The target was a HicB-like antitoxin domain-containing protein from Clostridia: MNKELNYYLNLTYSFNVRPDLDDGGYIVEFPDIRYCVGTGDTPEEAIGDAMIAKEEWIKAAYENQITIPEPGGSEDYNGRITLRIPKSLHRKIIETAKKEGVSANQFLNYLISTGIGKKDV

The starting binder was an antibody Fv: VH: EVQLVQSGAEVKKPGSSVKVSCKASGGTFTDHYISWVRQAPGQGLEWMGGIDLEDGETNYAQKFQGRVTITADESTSTAYMELSSLRSEDTAVYYCARLRSWHSFRISWGQGTLVTVSS VL: NFMLTQPHSVSESPGKTVTISCTRSSGSIENHSAYWYQQRPGSAPTTVIYRNSLRPSGVPDRFSGSIDSSSNSASLTISGLKTEDEADYYCQSGDVIELIVVFGGGTKLTVL

The two are predicted to dock like this:
């Protein structure tokens, strides 16, 4: 990560606002930042909460040298892929993730990121 | 309004396992995070772990890693917490809590399940 | 791995102000937020402060929260204490990257 923290804090991330039909109030989500969620009794409160969550996540990710996704170009990509893999590979992924104390999804993201980083493009 | 209904109290022997259920009624099941928190008599709250109901991803507190398994069954709108190798120190009330994310202040809590571990 | 440390108990008279501290042992508390819960006997906890200093609807404005980056701590302040404020209070923080949740040991507030 070669950019300063303020570069990321000043990026404009799109967000969605929707009513929370289950728990009442409103939910705000950022398509480009998984797990950054704001809630509140009004849309304004939910947006304010979401902006704080985004700032906190970016600061924590920067501090831990975690790649911060940038906005744009991802509107056609929701970050989800359906994989069909051999049963033996599926088992190895699950077992290895358990040994490492992480989720299977976290382990797969590590493997994919590492594999992409090793290739010449 | 969403309700979380947990399975009934259990009495277990040391070395056995317990599986507590948490059935969600009302609302959309898979668009949430279920967290499991326990509280021993006279003690504080202790987070055990949780599950993202959207993709089944779990996160566990280090203390319980290897002993706790959290799962969910979308078809019955039910989450489960299984704790193995029980000891007397595991005597506690076990709560499930439903969150939009771990940042959400709108927490739906189950009624709690007392698990007693004794000989 | 980190811990949240709270005083075991605090007491104060009605009408006075009490502050309950919560110190995070590692990682920046300001980058991971702090939350405060009230719990009365036999009941599940309820949120009184979220995202460091915000109050849910229905929580009186005499409840306030703050953080102090230099001591890596959060504080819950209750002014104008009422006998109904007598409860256990828990701070909670976590790791927004690892999605881990940690509670403090709890503080018993007595209003005398």
């Amino acid at each position: 990560m070669n950019k300063e923290l303020n570069y990321y804090l000043n990026l404009t991330y799109s967000f969605n606002v929707r009513p929370d039909l289950d728990d009442g109030g409103y939910i705000v989500e950022f398509p480009d930042i998984r797990y950054c969620v704001g809630t509140g009794d009004t849309p304004e409160e939910a947006i304010g909460d979401a902006m704080i969550a985004k700032e906190e996540w970016i600061k924590a990710a920067y501090e831990n040298q975690i790649t911060i996704p940038e906005p744009g170009g991802s509107e056609d990509y929701n970050g989800r892929i359906t994989l069909r893999i051999p049963k033996s590979l599926h088992r190895k992924i699950i077992e290895t993730a358990k040994k490492e104390g992480v989720s299977a999804n976290q382990f797969l993201n590590y493997l994919i990121s590492t594999g992409i980083g090793k290739k010449d493009v | 309004e969403v309700q979380l209904v947990q399975s009934g109290a259990e009495v277990k022997k040391p070395g056995s396992s317990v599986k507590v259920s948490c059935k969600a009624s009302g609302g959309t099941f898979t668009d949430h995070y279920i967290s499991w928190v326990r509280q021993a008599p006279g003690q504080g709250l202790e987070w055990m772990g949780g599950i993202d109901l959207e993709d089944g991803e779990t996160n566990y507190a280090q203390k319980f890693q290897g002993r706790v398994t959290i799962t969910a069954d979308e078809s019955t709108s039910t989450a489960y917490m299984e704790l193995s190798s029980l000891r007397s120190e595991d005597t506690a009330v076990y709560y499930c809590a439903r969150l939009r994310s771990w940042h959400s202040f709108r927490i739906s809590w189950g009624q709690g399940t007392l698990v007693t571990v004794s000989s | 791995n980190f811990m949240l440390t709270q005083p075991h108990s605090v007491s104060e008279s009605p009408g006075k102000t009490v502050t309950i501290s919560c110190t995070r042992s590692s990682g920046s508390i300001e980058n991971h937020s702090a939350y405060w819960y009230q719990q009365r006997p036999g009941s599940a906890p309820t949120t009184v402060i979220y995202r460091n200093s915000l109050r849910p609807s229905g929580v009186p404005d005499r409840f306030s929260g703050s953080i102090d980056s230099s001591s890596n701590s959060a504080s819950l302040t209750i002014s104008g204490l009422k006998t109904e404020d007598e409860a256990d209070y828990y701070c909670q923080s976590g790791d927004v990257i690892e999605l881990i949740v940690v509670f403090g040991g709890g503080t018993k507030l007595t209003v005398l």

The site was largely acidic. H:Arg98, H:Arg100 and H:Arg106 formed salt bridges to a patch made of the target's Asp20, Asp22, Asp23 and Asp41, while the light chain lay against a helix bearing Asp49, Glu56, Trp57 and Glu63. The prefixes H: and L: mark the binder's heavy and light chains, each numbered sequentially, and unprefixed residues belong to the target. All structures and binding effects here were computed, not measured.

## Candidate 1

L:Ile97→Tyr was predicted to leave binding about the same. In CDR-L3, isoleucine nestled against Trp57, Ala60, Ala61 and Ile66. Tyrosine kept those neighbours and hydrogen-bonded to Asn64. Other contacts formed elsewhere, but H:Phe105 lost its packing against Thr39 and Gly40, perhaps offsetting the gains.

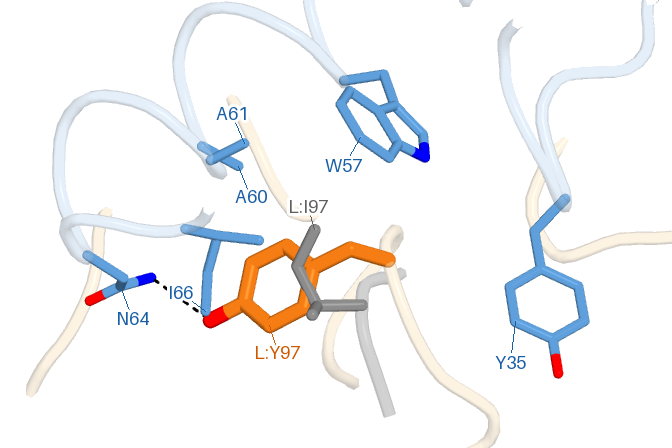
L:Ile97→Tyr, with the old side chain gray, the new one orange and target residues blue, including Trp57, Asn64 and Ile66. Each close-up shows one of several predicted models, with close polar atoms joined by dashes; only those that persist from model to model count as bonds in the text.

## Candidate 2

H:Ser104→Thr was expected to make little difference. This CDR-H3 position went from grazing Thr39 to hydrogen-bonding with it, apparently too small a gain to matter. The starting design remained the current lead.

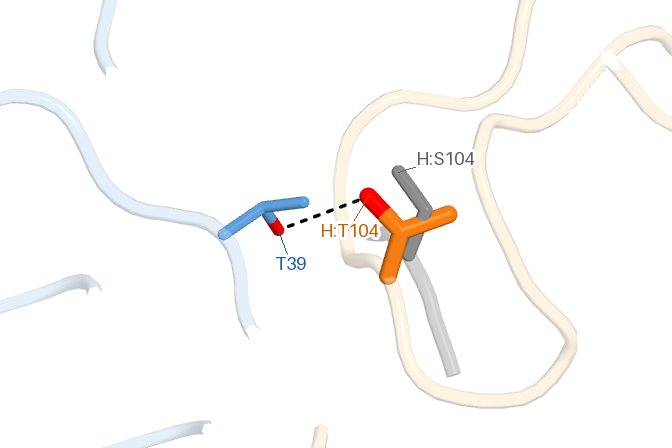
H:Ser104→Thr beside Thr39, with the old binder overlaid on the new pose.

## Candidate 3

With L:Asn31→Tyr, predicted binding held steady. The CDR-L1 asparagine rested against Lys59 and Ala60 and hydrogen-bonded to Glu63. Tyrosine replaced that bond with packing, seemingly an even trade.

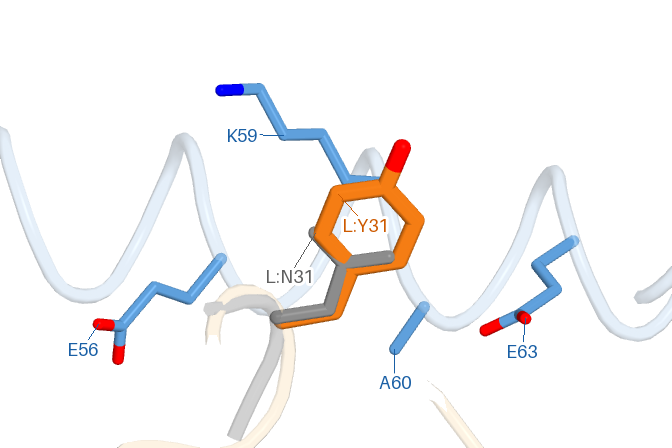
L:Asn31→Tyr among Glu56, Lys59, Ala60 and Glu63.

## Candidate 4

L:Leu99→Arg was predicted to boost binding and became the current lead. Both side chains leaned on Tyr35 from CDR-L3, but arginine's positive charge may better suit an aromatic ring on an acidic target. Elsewhere, H:Glu54 gained a salt bridge to Arg34 and H:Asp55 a hydrogen bond to Tyr35, while H:Asp31 lost its bridge to Arg18.

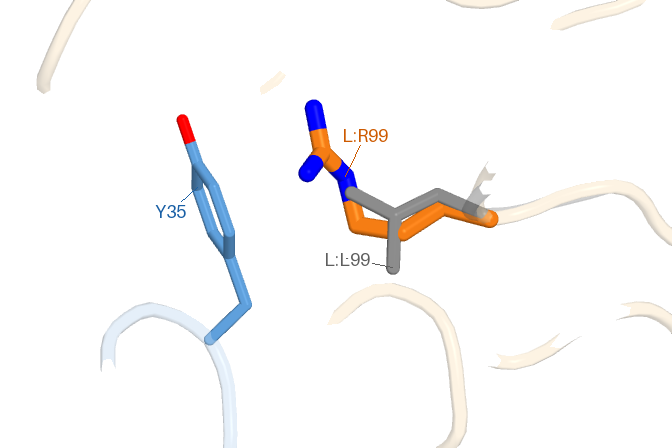
L:Leu99→Arg beside Tyr35, with the old binder overlaid on the new pose.

## Candidate 5

L:Asn31→Asp was expected to hurt and was dropped. It gave up the Lys59 contact and the Glu63 hydrogen bond, and placed a negative charge beside that glutamate. Since tyrosine had shed the same bond harmlessly, repulsion seemed the likelier cause. H:Glu54's bridge to Arg34 also disappeared.

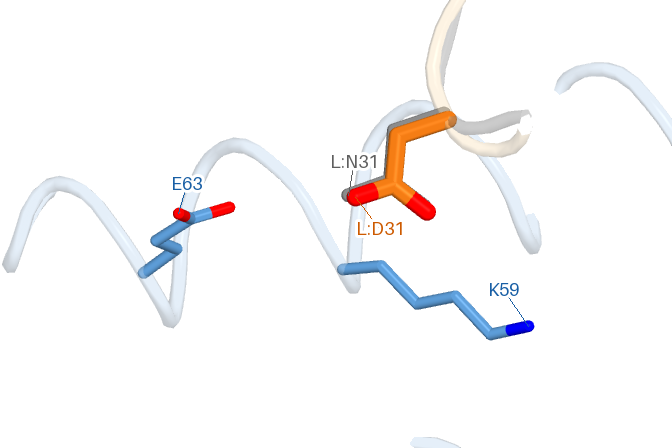
L:Asn31→Asp near Lys59 and Glu63, with the old binder overlaid on the new pose.

## Candidate 6

Little change was predicted for H:Glu54→Leu. This CDR-H2 residue exchanged its salt bridge to Arg34 for packing against Arg80 and a backbone hydrogen bond to Asn105, which may have compensated. The current lead kept glutamate.

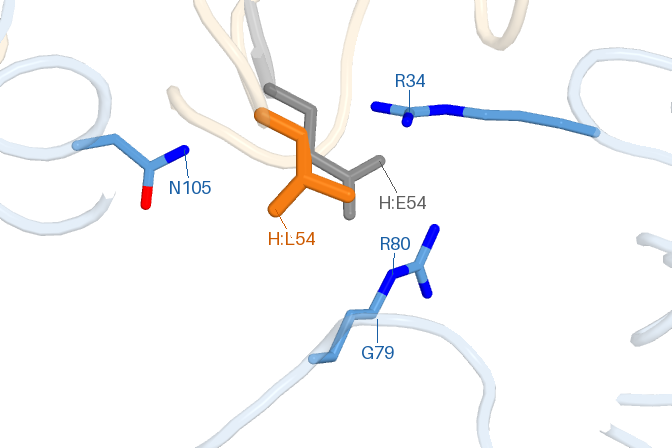
H:Glu54→Leu with Arg34, Arg80 and Asn105.

## Candidate 7

H:Phe105→His was expected to help and was carried forward. In CDR-H3, phenylalanine only brushed Thr39, and histidine just skimmed Thr39 and Asp49. The benefit may have been indirect, since the neighbouring H:Arg106 gained hydrogen bonds to the backbone of Asp23 and Gly40.

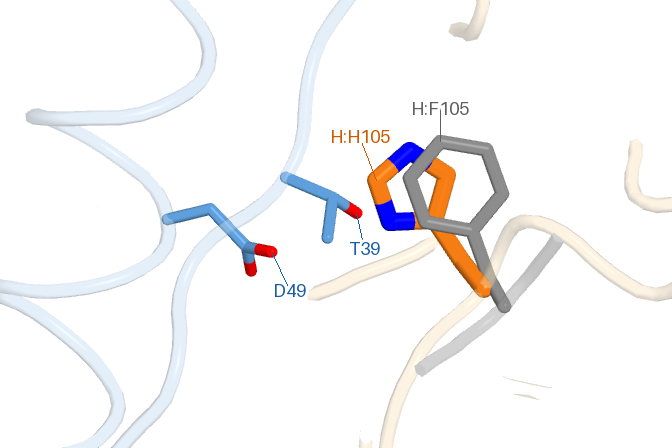
H:Phe105→His near Thr39 and Asp49.

## Candidate 8

L:Asn31→Lys left predicted binding much as it was. In the current lead's model, asparagine made only glancing contact with Glu56, Lys59 and Glu63. Lysine formed a salt bridge to Glu63, but the cost of stripping water from the charges may have cancelled the reward.

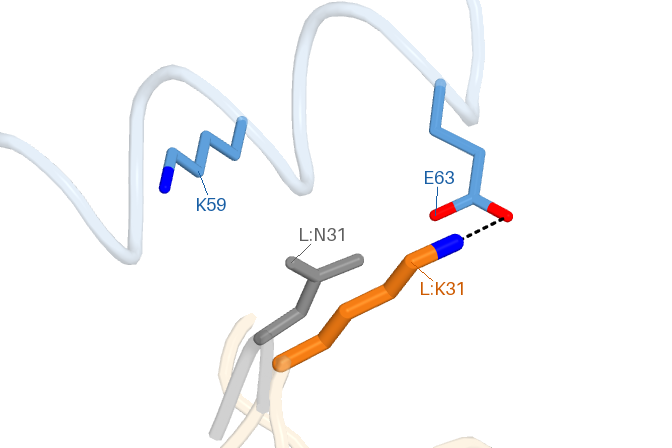
L:Asn31→Lys beside Lys59 and Glu63.

## Candidate 9

H:His103→Phe was expected neither to help nor to hurt. The CDR-H3 histidine hydrogen-bonded to Tyr35's backbone and sat against Val37, whereas phenylalanine found no lasting partner. The bonds from H:Asp55 to Tyr35 and H:Arg106 to Gly40 also vanished, so the contacts did not explain the neutral result.

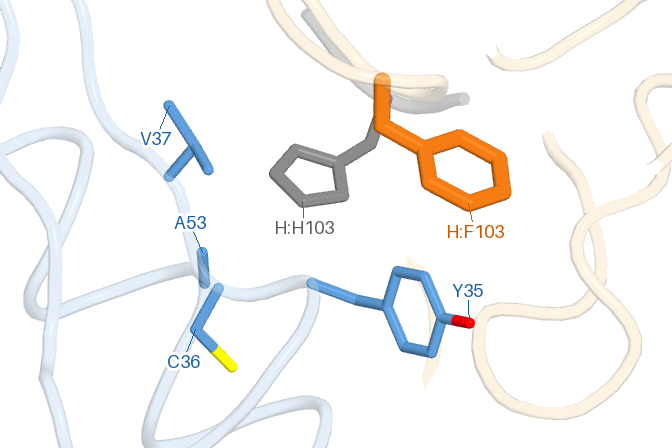
H:His103→Phe with Tyr35, Cys36, Val37 and Ala53.

## Candidate 10

L:Arg99→Leu was predicted to diminish binding, so arginine stayed. Either residue lay against Tyr35, and no other contact changed. The reversal agreed with candidate 4 and suggested that arginine offered something beyond packing, possibly its charge.

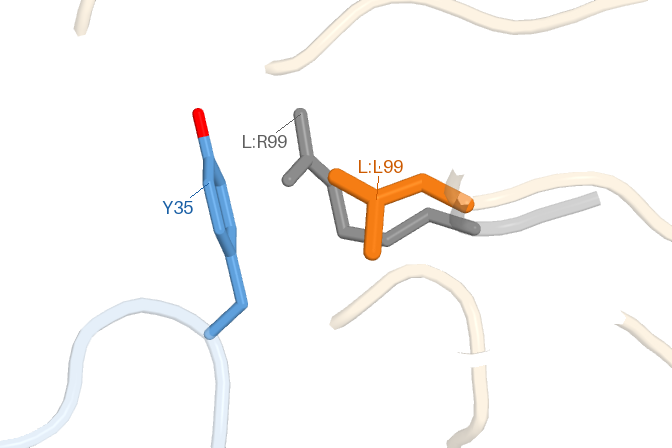
L:Arg99→Leu beside Tyr35.

## Candidate 11

H:Glu57→Trp was expected to hurt and was set aside. The CDR-H2 glutamate lightly touched Tyr35, while tryptophan made no stable contact. H:Asp55 lost its hydrogen bond to Tyr35, perhaps because the bulky ring disturbed the loop.

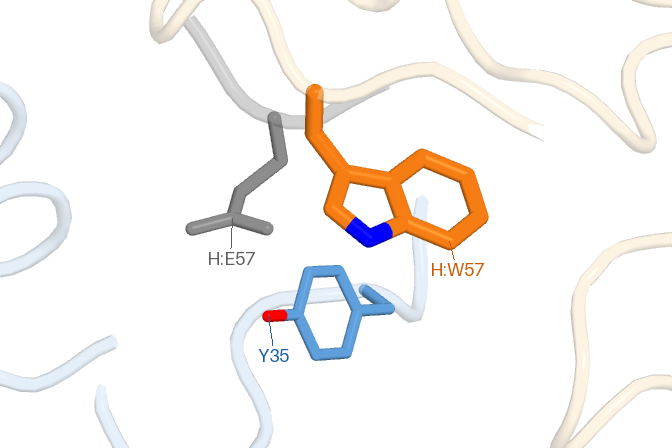
H:Glu57→Trp near Tyr35.

## Candidate 12

For H:Gly27→Arg, the prediction was essentially unchanged. A faint contact between this CDR-H1 position and Asp22 became a backbone hydrogen bond, and H:Thr28 gained a bond to the same aspartate. The new charge formed no salt bridge, which may be why it added little.

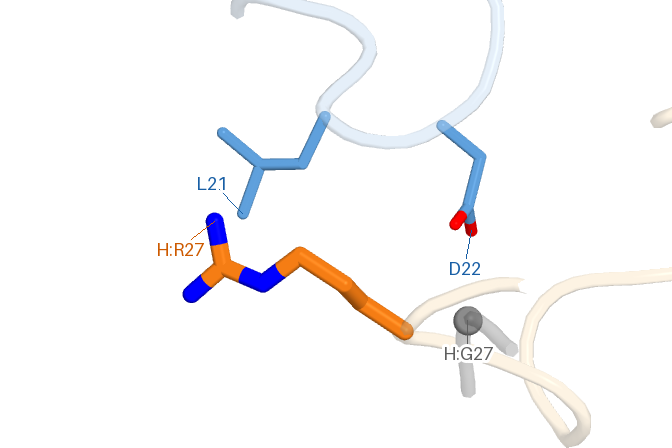
H:Gly27→Arg near Leu21 and Asp22.

## Candidate 13

H:Glu57→Tyr was predicted to diminish binding, and the current lead stood. Like tryptophan, tyrosine failed to engage the target, but this time the bond lost was from H:Arg106 to Gly40's backbone. The shared problem may have been aromatic bulk or the missing carboxylate.

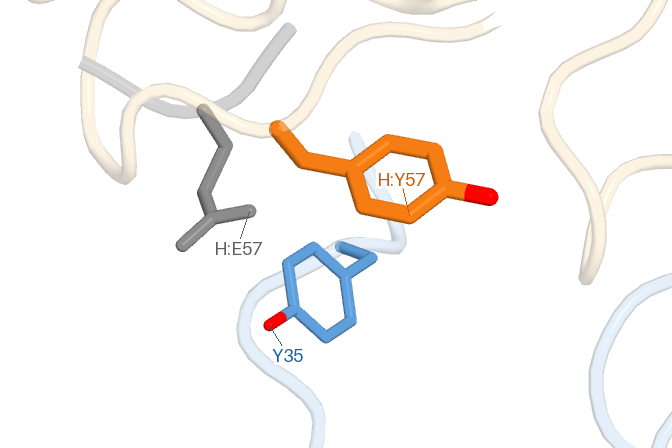
H:Glu57→Tyr near Tyr35.

## Candidate 14

H:Thr28→Lys had no clear effect on predicted binding. In CDR-H1, threonine made a backbone hydrogen bond to Asp22, whereas lysine scarcely reached that residue, suggesting the bond was dispensable.

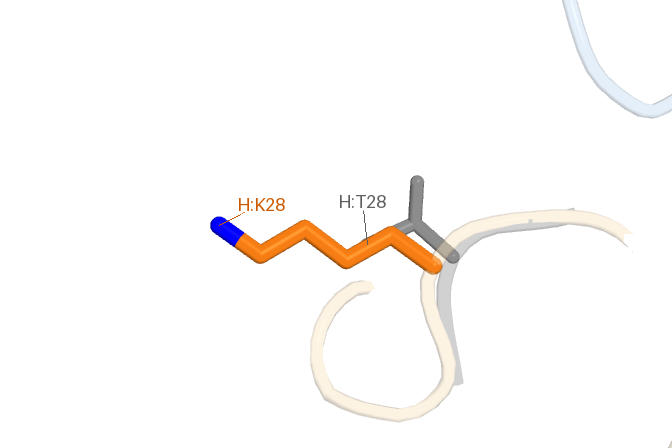
H:Thr28→Lys, with the old binder overlaid on the new pose and no target residue close enough to draw.

## Candidate 15

H:His103→Asn was predicted to boost binding and became the current lead. Asparagine gave up histidine's contacts with Tyr35 and Val37 without steady replacements, so the contacts did not explain the gain. Phenylalanine had lost them with no benefit, hinting that a small polar residue suited the loop itself.

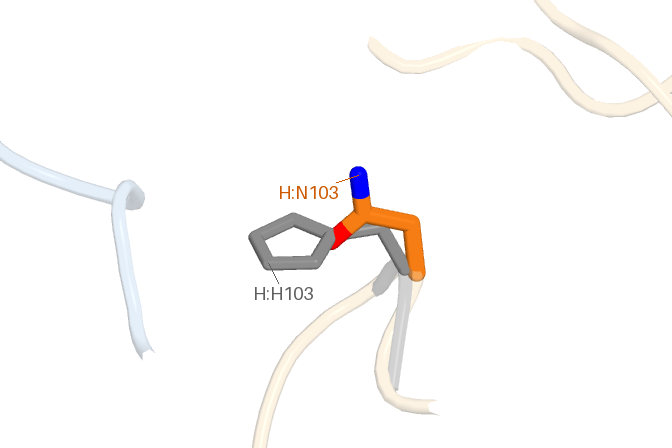
H:His103→Asn, with the old binder overlaid on the new pose and no target residue close enough to draw.

## Candidate 16

L:Asn31→Leu was expected to make little difference and was not kept. Leucine retained the Lys59 contact, added packing against Ala60 and lost the Glu63 hydrogen bond. As with tyrosine, packing seemed an adequate substitute.

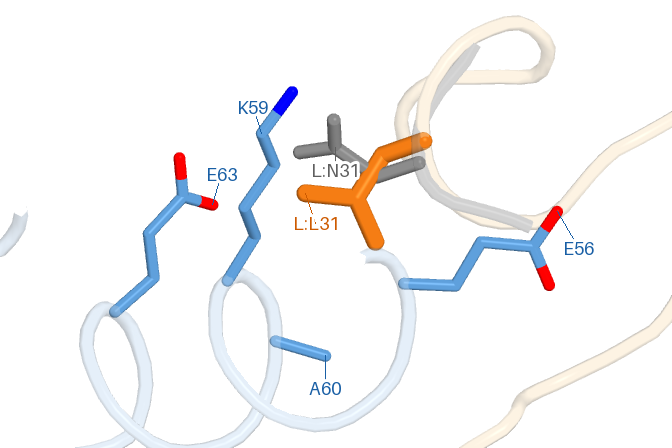
L:Asn31→Leu among Glu56, Lys59, Ala60 and Glu63, with the old binder overlaid on the new pose.

## The final design

The best design carried L:Leu99→Arg + H:Phe105→His + H:His103→Asn. It was predicted to bind far better than the starting antibody, and its interface was modelled with confidence.

Its sequence was: VH: EVQLVQSGAEVKKPGSSVKVSCKASGGTFTDHYISWVRQAPGQGLEWMGGIDLEDGETNYAQKFQGRVTITADESTSTAYMELSSLRSEDTAVYYCARLRSWNSHRISWGQGTLVTVSS VL: NFMLTQPHSVSESPGKTVTISCTRSSGSIENHSAYWYQQRPGSAPTTVIYRNSLRPSGVPDRFSGSIDSSSNSASLTISGLKTEDEADYYCQSGDVIERIVVFGGGTKLTVL

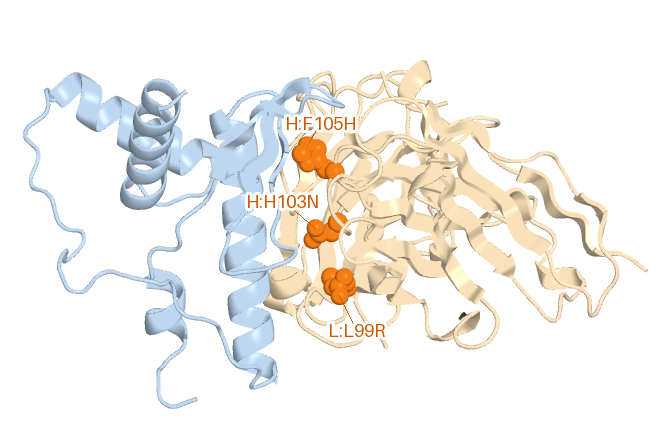
The final complex, with the target pale blue, the binder pale orange and the mutated side chains as orange spheres.

## What this target wants

The predictions favored arginines placed against the target's acidic residues: H:Arg98 and H:Arg100 at the patch of Asp20, Asp22 and Asp23, H:Arg106 at Asp41, and L:Arg51 at Asp49 and Glu56. Hydrophobic L:Val96 and L:Ile97 covered Trp57, while acidic H:Asp55 held Arg34 and Tyr35. Apart from L:Ile97, these positions were never mutated, so their importance was inferred from contacts.

Around that core, the predictions favored arginine over leucine at L:99, histidine over phenylalanine at H:105, and small, polar asparagine at H:103. L:31 tolerated polar, hydrophobic and positive side chains. The choices to avoid were a negative charge at L:31, beside Glu63, and large aromatics at H:57. An extra hydrogen bond or salt bridge was often not enough on its own to improve predicted binding.